Designing a nanobody against a DjlA domain protein

The surface this nanobody covers is a patch of helices and connecting loops, with acidic side chains lying near aromatic and aliphatic ones. It belongs to the co-chaperone DjlA N-terminal domain-containing protein from Paraglaciecola. Every complex here is a computed model, and every outcome is predicted from such models, not measured.

Target sequence: MINSIQEWFKDQLETDNNDTQHTIELATAVLLYEVMRADHKFEQLEQNSYRNQLKNHFSLSGTELEILCKLSQSKADDAADYQQFTRVINDIYGADEKRAVLDSLWSVAYADHELSPDEDYTIRKIADLLYIPHSQFIQSKLSIKPD

Starting nanobody: EVQLLESGGGLVQAGDSLRLSCAASGRTFSNYAMGWFRQAPGKEREFVAAINSNGKSTYYADSVKGRFTISRDNAKNTVYLQMNSLKPEDTAIYYCAAAERIPLGRYDLEENYDYWGQGTQVTVSS

The predicted pose of the binder on its target:
Amino acid sequence: MINSIQEWFKDQLETDNNDTQHTIELATAVLLYEVMRADHKFEQLEQNSYRNQLKNHFSLSGTELEILCKLSQSKADDAADYQQFTRVINDIYGADEKRAVLDSLWSVAYADHELSPDEDYTIRKIADLLYIPHSQFIQSKLSIKPD
Amino acid sequence: EVQLLESGGGLVQAGDSLRLSCAASGRTFSNYAMGWFRQAPGKEREFVAAINSNGKSTYYADSVKGRFTISRDNAKNTVYLQMNSLKPEDTAIYYCAAAERIPLGRYDLEENYDYWGQGTQVTVSS
């Protein structure tokens, strides 16, 4: 499994990543990055949460995490919308896995114990594109929101 | 909240097949990942197999790969474990479990499962 992930990262460095190989890892990382940058304030706490969510979700080494973070930024900067990434998740993940992704999105947004309207809106758009019911969207938000 | 009831256990000979069923009651079965765990006498409970909520991804312990198949029928709120080529070492109480969310690659961790059945005994004699 680690070797498979390392081969994927090697292939991404050697090939153009515009049209190919949007893995679950890359799709998830781009969506988390979009939430982190949604309020245009790249705070250290949010960056730490973004990185921790990726590491925990995918059991990444420090090197793999750095490569994934850089690729996710590049793909987010080049993308016209979220749909190419949410489609990958919709094709593979069930409701249980999508809720885990949604929990991670809220964790990044609440990293500094505050939620901006831009972050709230961005997560709502992503959840809609993932076909997550509104009740589950709210349940996840409340479960992650700091006391 | 979901309640789980296993059935289909029994006494069989080595080499035989059995199919376990786990009926779920409660709303929204299609929202849950489902898993099978087992506990042999004197051992810790161990992972057997899991299936994600839409049925597209399945996971197996190495000891059962190629012999066991997990499946689900969301219309009947039921998950199945087809056990072929049974061995005496497969003797255990088999538990069905359900989870609303599981991080990727963590289907084998029993702490990720929120709801558990009471189990059904499978005994494989030599």

Numbering runs sequentially along each chain, not by an antibody scheme. Each variant is made from and compared with the baseline, the best design so far.

Problem: What does E100Q+R101H+L104T do in the binder's CDR3 loop?

Solution: Predicted binding is far weaker, with no reliable pose. In the baseline, the Glu100 backbone hydrogen-bonds to target Arg99, Arg101 forms a salt bridge with target Asp103, and Leu104 rests against target Phe58 and Tyr93. Losing positive charge and hydrophobic surface together may explain the drop.

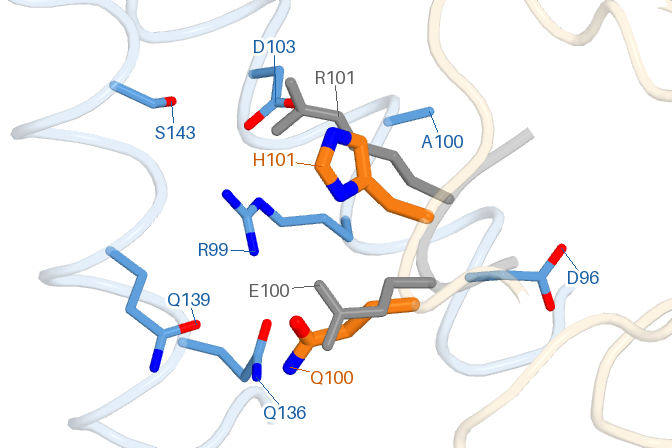
R101H and E100Q near target Arg99 and Asp103, with old side chains gray, new ones orange and target residues blue. Only one of the repeated predictions is pictured each time, with dashes for its possible hydrogen bonds; the text goes by what most predictions agree on, which may be fewer bonds.

Problem: How does N31Y+A33Y+Y59T fare across CDR1 and CDR2?

Solution: It ranks far worse and cannot be placed with confidence. Beforehand, the Asn31 backbone bonds to target Arg99, Ala33 lies against target Asp96, and Tyr59 grazes target Glu97. A tyrosine ring may not fit where alanine sits, though that mutation is not isolated.

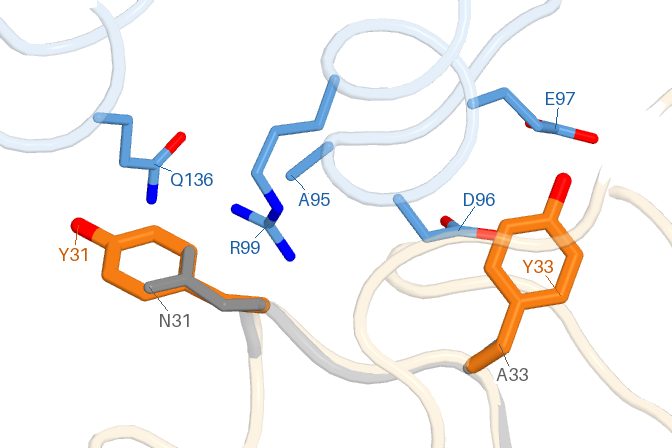
A33Y and N31Y, overlaid on the earlier pose, near target Asp96 and Arg99.

Problem: What follows from S57L+I102V+P103L, in CDR2 and CDR3?

Solution: Predicted binding is stronger, and this becomes the baseline. Where serine only brushes target Ile92, Leu57 lies against it and Thr20. Val102 sits closer to target Asp96 and Glu97, while Leu103 just reaches Glu97. The pose shifts, bringing binder Leu104 against target His57 and trading several other contacts. Better nonpolar packing plausibly helps, but the mutations share the credit.

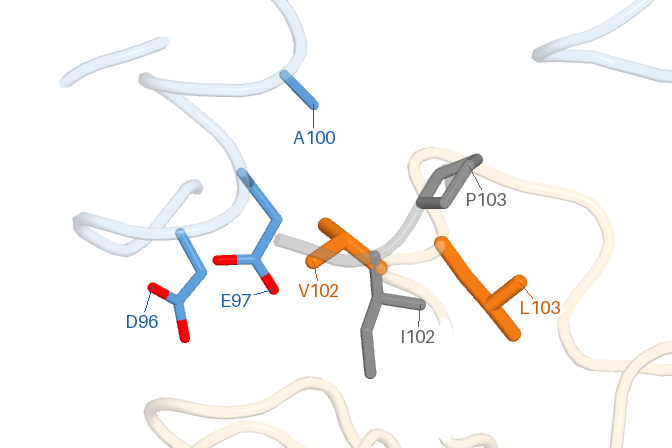
I102V and P103L beside target Asp96, Glu97 and Ala100.

Problem: What happens when Y32R+N54E adds charges to CDR1 and CDR2?

Solution: The result is a large predicted gain, and both mutations are kept. Tyr32 has no lasting contact, whereas Arg32 forms a salt bridge with target Asp96, a natural pairing for this acidic stretch. Glu54 settles against target Gly94, which asparagine only skims. As the pose shifts, binder Asn31 also bonds to Asp96, and contacts with target Thr20 and Gln21 lapse.

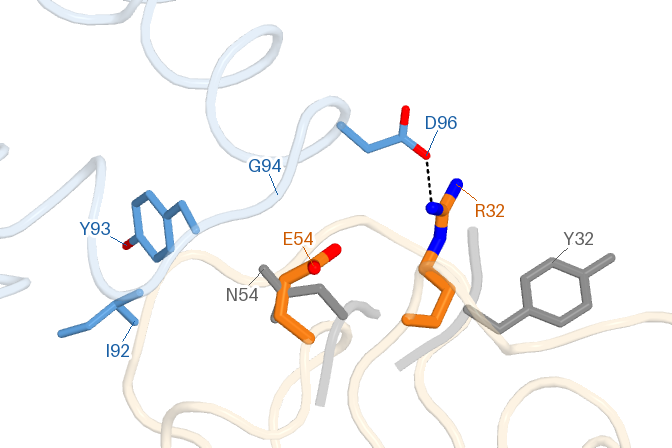
N54E and Y32R with target Gly94 and Asp96.

Problem: How does N31I alone, in CDR1, compare?

Solution: The calculation strongly disfavors it. Isoleucine cannot make asparagine's hydrogen bond to target Asp96 and finds no steady partner. The binder shifts, its Asn52 and Ser53 lose their previous hydrogen bonds, and its Glu54 approaches the like charge of target Glu97. New bonds elsewhere apparently fail to compensate.

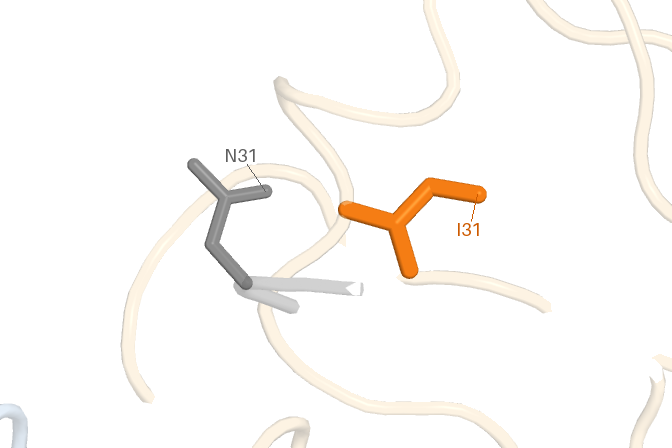
N31I, with the old binder overlaid on the new pose.

Problem: Where does S53W+E54N+L104F, in CDR2 and CDR3, rank?

Solution: It ranks far worse, and its pose is uncertain. Baseline Ser53 bonds to target Glu97 and Glu54 meets target Gly94. Leu104 nestles among target His57, Phe58, Tyr93, Glu97, Ala100 and Val101, a largely hydrophobic pocket. Either new aromatic side chain could be too bulky for its site.

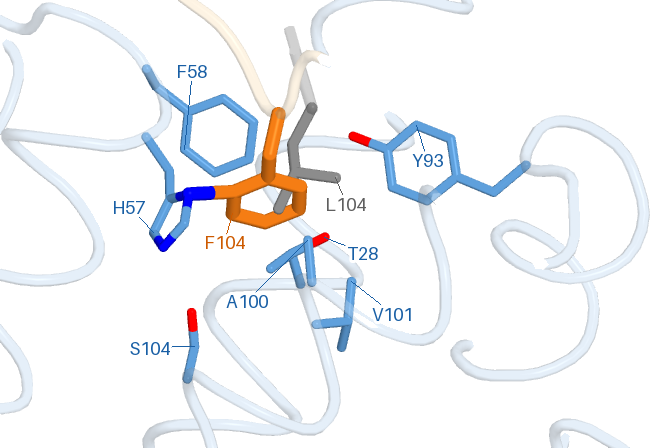
L104F among target His57, Phe58, Tyr93 and Val101.

Problem: What comes of R106I+L109H, further along CDR3?

Solution: Predicted binding is about the same, so the baseline stays. Arg106 leans on target Phe58, whereas Ile106 spreads across target Asn56 to Ser59 and bonds backbone to backbone with His57. Either residue at binder position 109 only grazes target Ser59. Extra contacts need not improve the ranking.

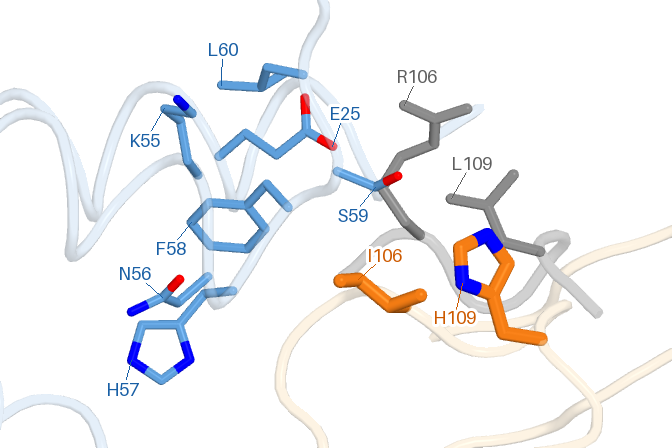
R106I and L109H near target His57, Phe58 and Ser59.

Problem: What does CDR1 mutation N31Y do by itself?

Solution: It is predicted to diminish binding. The hydrogen bond to target Asp96 gives way to a glancing touch, suggesting that a short amide meets this carboxylate more easily than a long aromatic side chain.

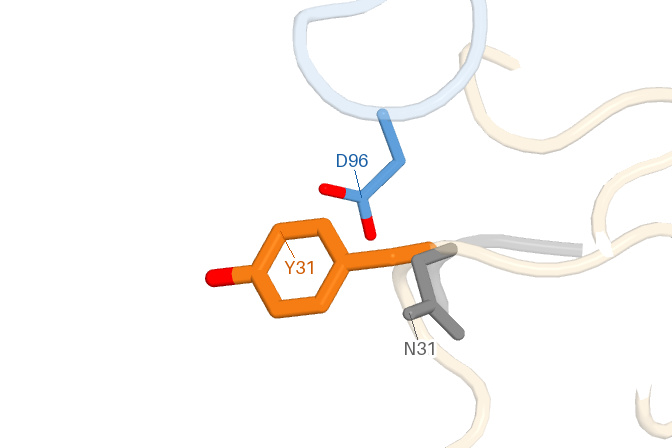
N31Y beside target Asp96.

Problem: How does the calculation treat N52V+R101Y+V102N, in CDR2 and CDR3?

Solution: It gives a large predicted loss and no dependable pose. Baseline Asn52 hydrogen-bonds to the backbone of target Ile92, Val102 rests on target Asp96 and Glu97, and Arg101 by now has no steady contact. Valine's side chain cannot replace the Asn52 bond, which is one possible cause.

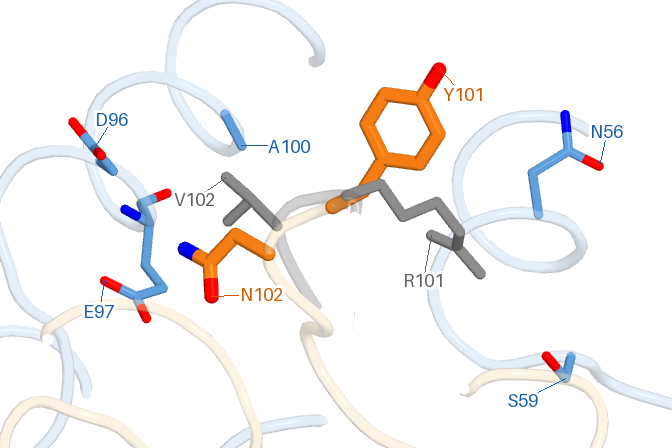
V102N and R101Y, overlaid on the earlier pose, with target Asp96, Glu97 and Ala100.

Problem: What about N31G+E54L+L103Q, one mutation in each CDR?

Solution: The ranking is essentially unchanged, and nothing is carried forward. Gly31 loses the bond to target Asp96, Leu54 covers target Tyr93 and Gly94, and Gln103, like leucine, skims target Glu97. In the shifted pose, binder Asn52 and Ser53 gain bonds to Glu97, perhaps offsetting the loss.

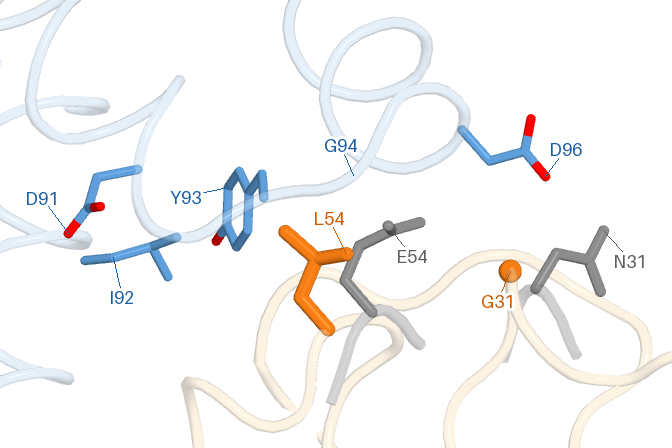
E54L and N31G with target Tyr93, Gly94 and Asp96.

Problem: What happens when Y107G removes a ring from CDR3?

Solution: It is predicted to boost binding and joins the baseline. Tyr107 bonds to target Asp96 and Glu97 in the starting design, but by now only brushes target Tyr93. Glycine makes no steady contact, so the contacts do not explain the gain.

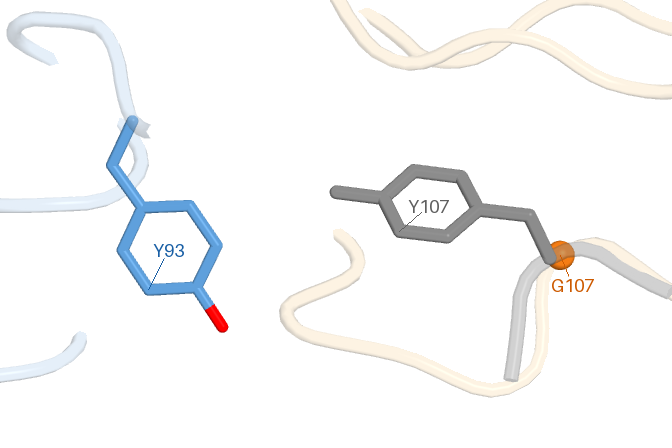
Y107G near target Tyr93.

Problem: How does N52P+V102S+G105F, in CDR2 and CDR3, turn out?

Solution: Predicted binding is much weaker, with no trustworthy placement. Proline cannot donate the bond Asn52 makes to target Ile92, and serine offers less surface than Val102 to target Asp96 and Glu97. Phenylalanine may also crowd target His57 and Phe58, which Gly105 lightly touches.

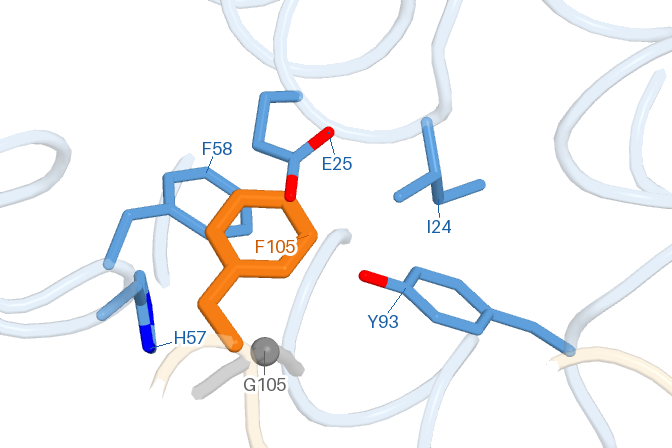
G105F, overlaid on the earlier pose, near target Ile24, His57 and Phe58.

Problem: What is the effect of R32L+L104Q, in CDR1 and CDR3?

Solution: The pair is heavily disfavored by the calculation, and no pose is convincing. Leu32 lacks the charge for the salt bridge to target Asp96, while Gln104 offers a polar amide to the target pocket around Phe58 and Val101. Either mismatch could be responsible.

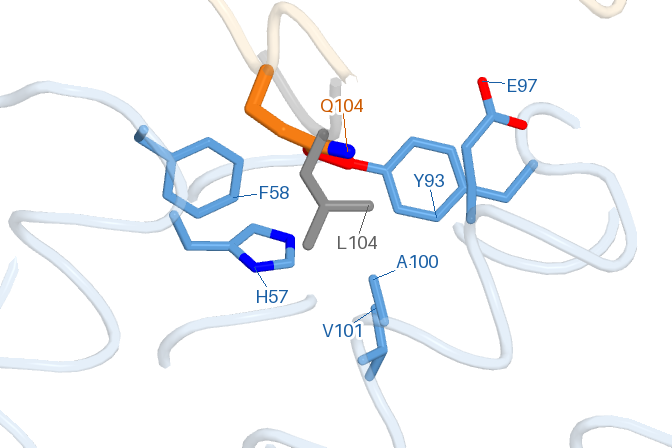
L104Q among target Phe58, Tyr93, Ala100 and Val101.

Problem: Where does K56R+R106L+L109N, in CDR2 and CDR3, leave the design?

Solution: It ranks about level, and the baseline stands. Arg56 lies against target Ile92 just as lysine does. Leu106 exchanges arginine's contacts with target Phe58 and Ser59 for a backbone hydrogen bond to target Gln21, and Asn109 loses a faint touch on Ser59. These positions appear tolerant.

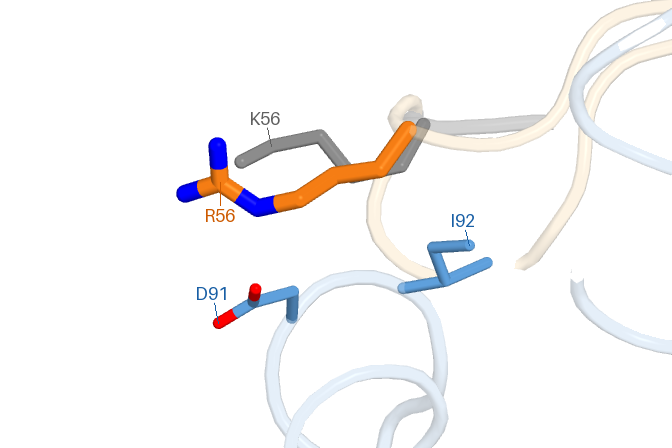
K56R beside target Asp91 and Ile92.

Problem: How does L57A+L104Y+G105S, in the same loops, perform?

Solution: The predicted loss is large, and the pose is unresolved. Alanine shortens the side chain covering target Ile92, tyrosine brings bulk and a hydroxyl to leucine's pocket, and serine adds a side chain beside target His57 and Phe58. Poorer packing is a plausible cause.

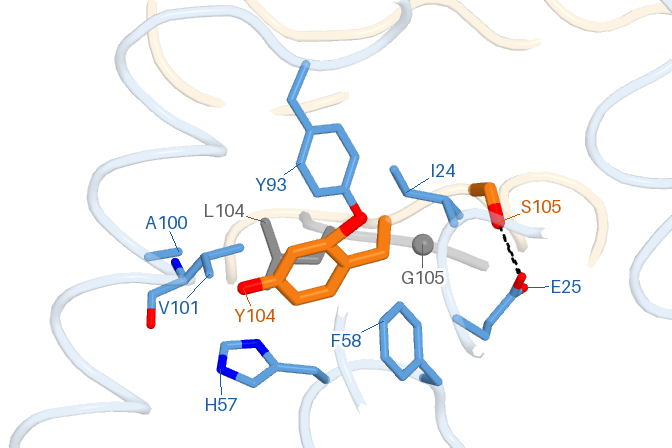
L104Y and G105S with target His57, Phe58 and Tyr93.

Problem: What results from N52V+L103M+L109R, also in CDR2 and CDR3?

Solution: It ranks far worse. Arg109 gains a salt bridge with target Glu64 and a bond to the backbone of target Ser59, while Met103 still only grazes target Glu97. However, Val52 loses the bond to target Ile92, and binder Glu54 and Arg106 release target Gly94 and Ser59, respectively. These losses seem to outweigh the additions.

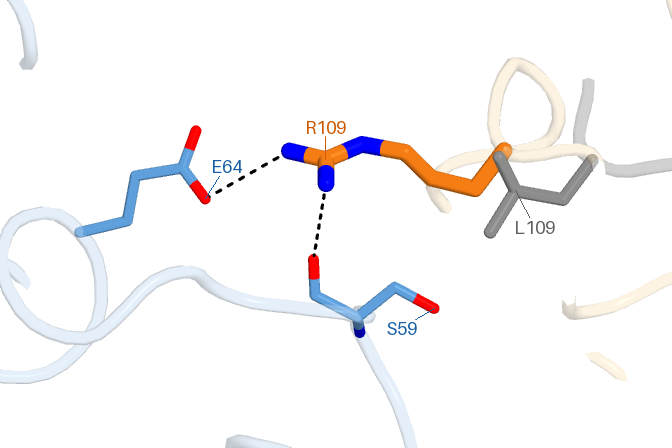
L109R with target Ser59 and Glu64.

The best design overall carries Y32R+N54E+S57L+I102V+P103L+Y107G. It ranks far better than the start, and its interface is confidently predicted.

Final sequence: EVQLLESGGGLVQAGDSLRLSCAASGRTFSNRAMGWFRQAPGKEREFVAAINSEGKLTYYADSVKGRFTISRDNAKNTVYLQMNSLKPEDTAIYYCAAAERVLLGRGDLEENYDYWGQGTQVTVSS

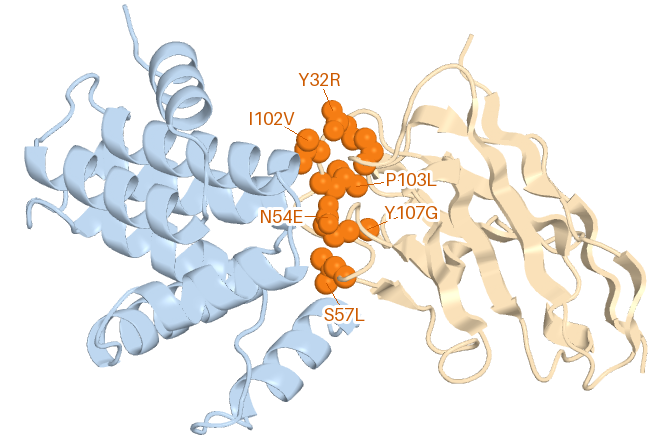
The final complex, with the target pale blue, the binder pale orange and side chains that differ from the start as orange spheres.

What does this target want from a binder? In CDR3, the predictions favor leucine at 104, filling the pocket around target Phe58, Tyr93 and Val101 and bonding through its backbone to Tyr93. Every polar or aromatic replacement ranks far worse, though always alongside other mutations. The favored loop also has valine at 102, against target Asp96 and Glu97, and glycine at 107, the only gain isolated to one mutation.

For the target's acidic Asp96 and Glu97, the predictions favor a positive charge and compact hydrogen-bond donors: binder Arg32, Asn31 and Ser53. Around target Ile92, they favor binder Asn52 bonding to the backbone, with Leu57 and a long side chain at 56 supplying packing, while binder Glu54 covers target Tyr93 and Gly94.

The calculation disfavors bulky hydrophobic residues at binder position 31, as well as every combination tried that replaces Asn52 or Gly105. New contacts from binder positions 106 and 109 bring no net predicted gain in these variants, so the central contacts appear to be the ones to protect.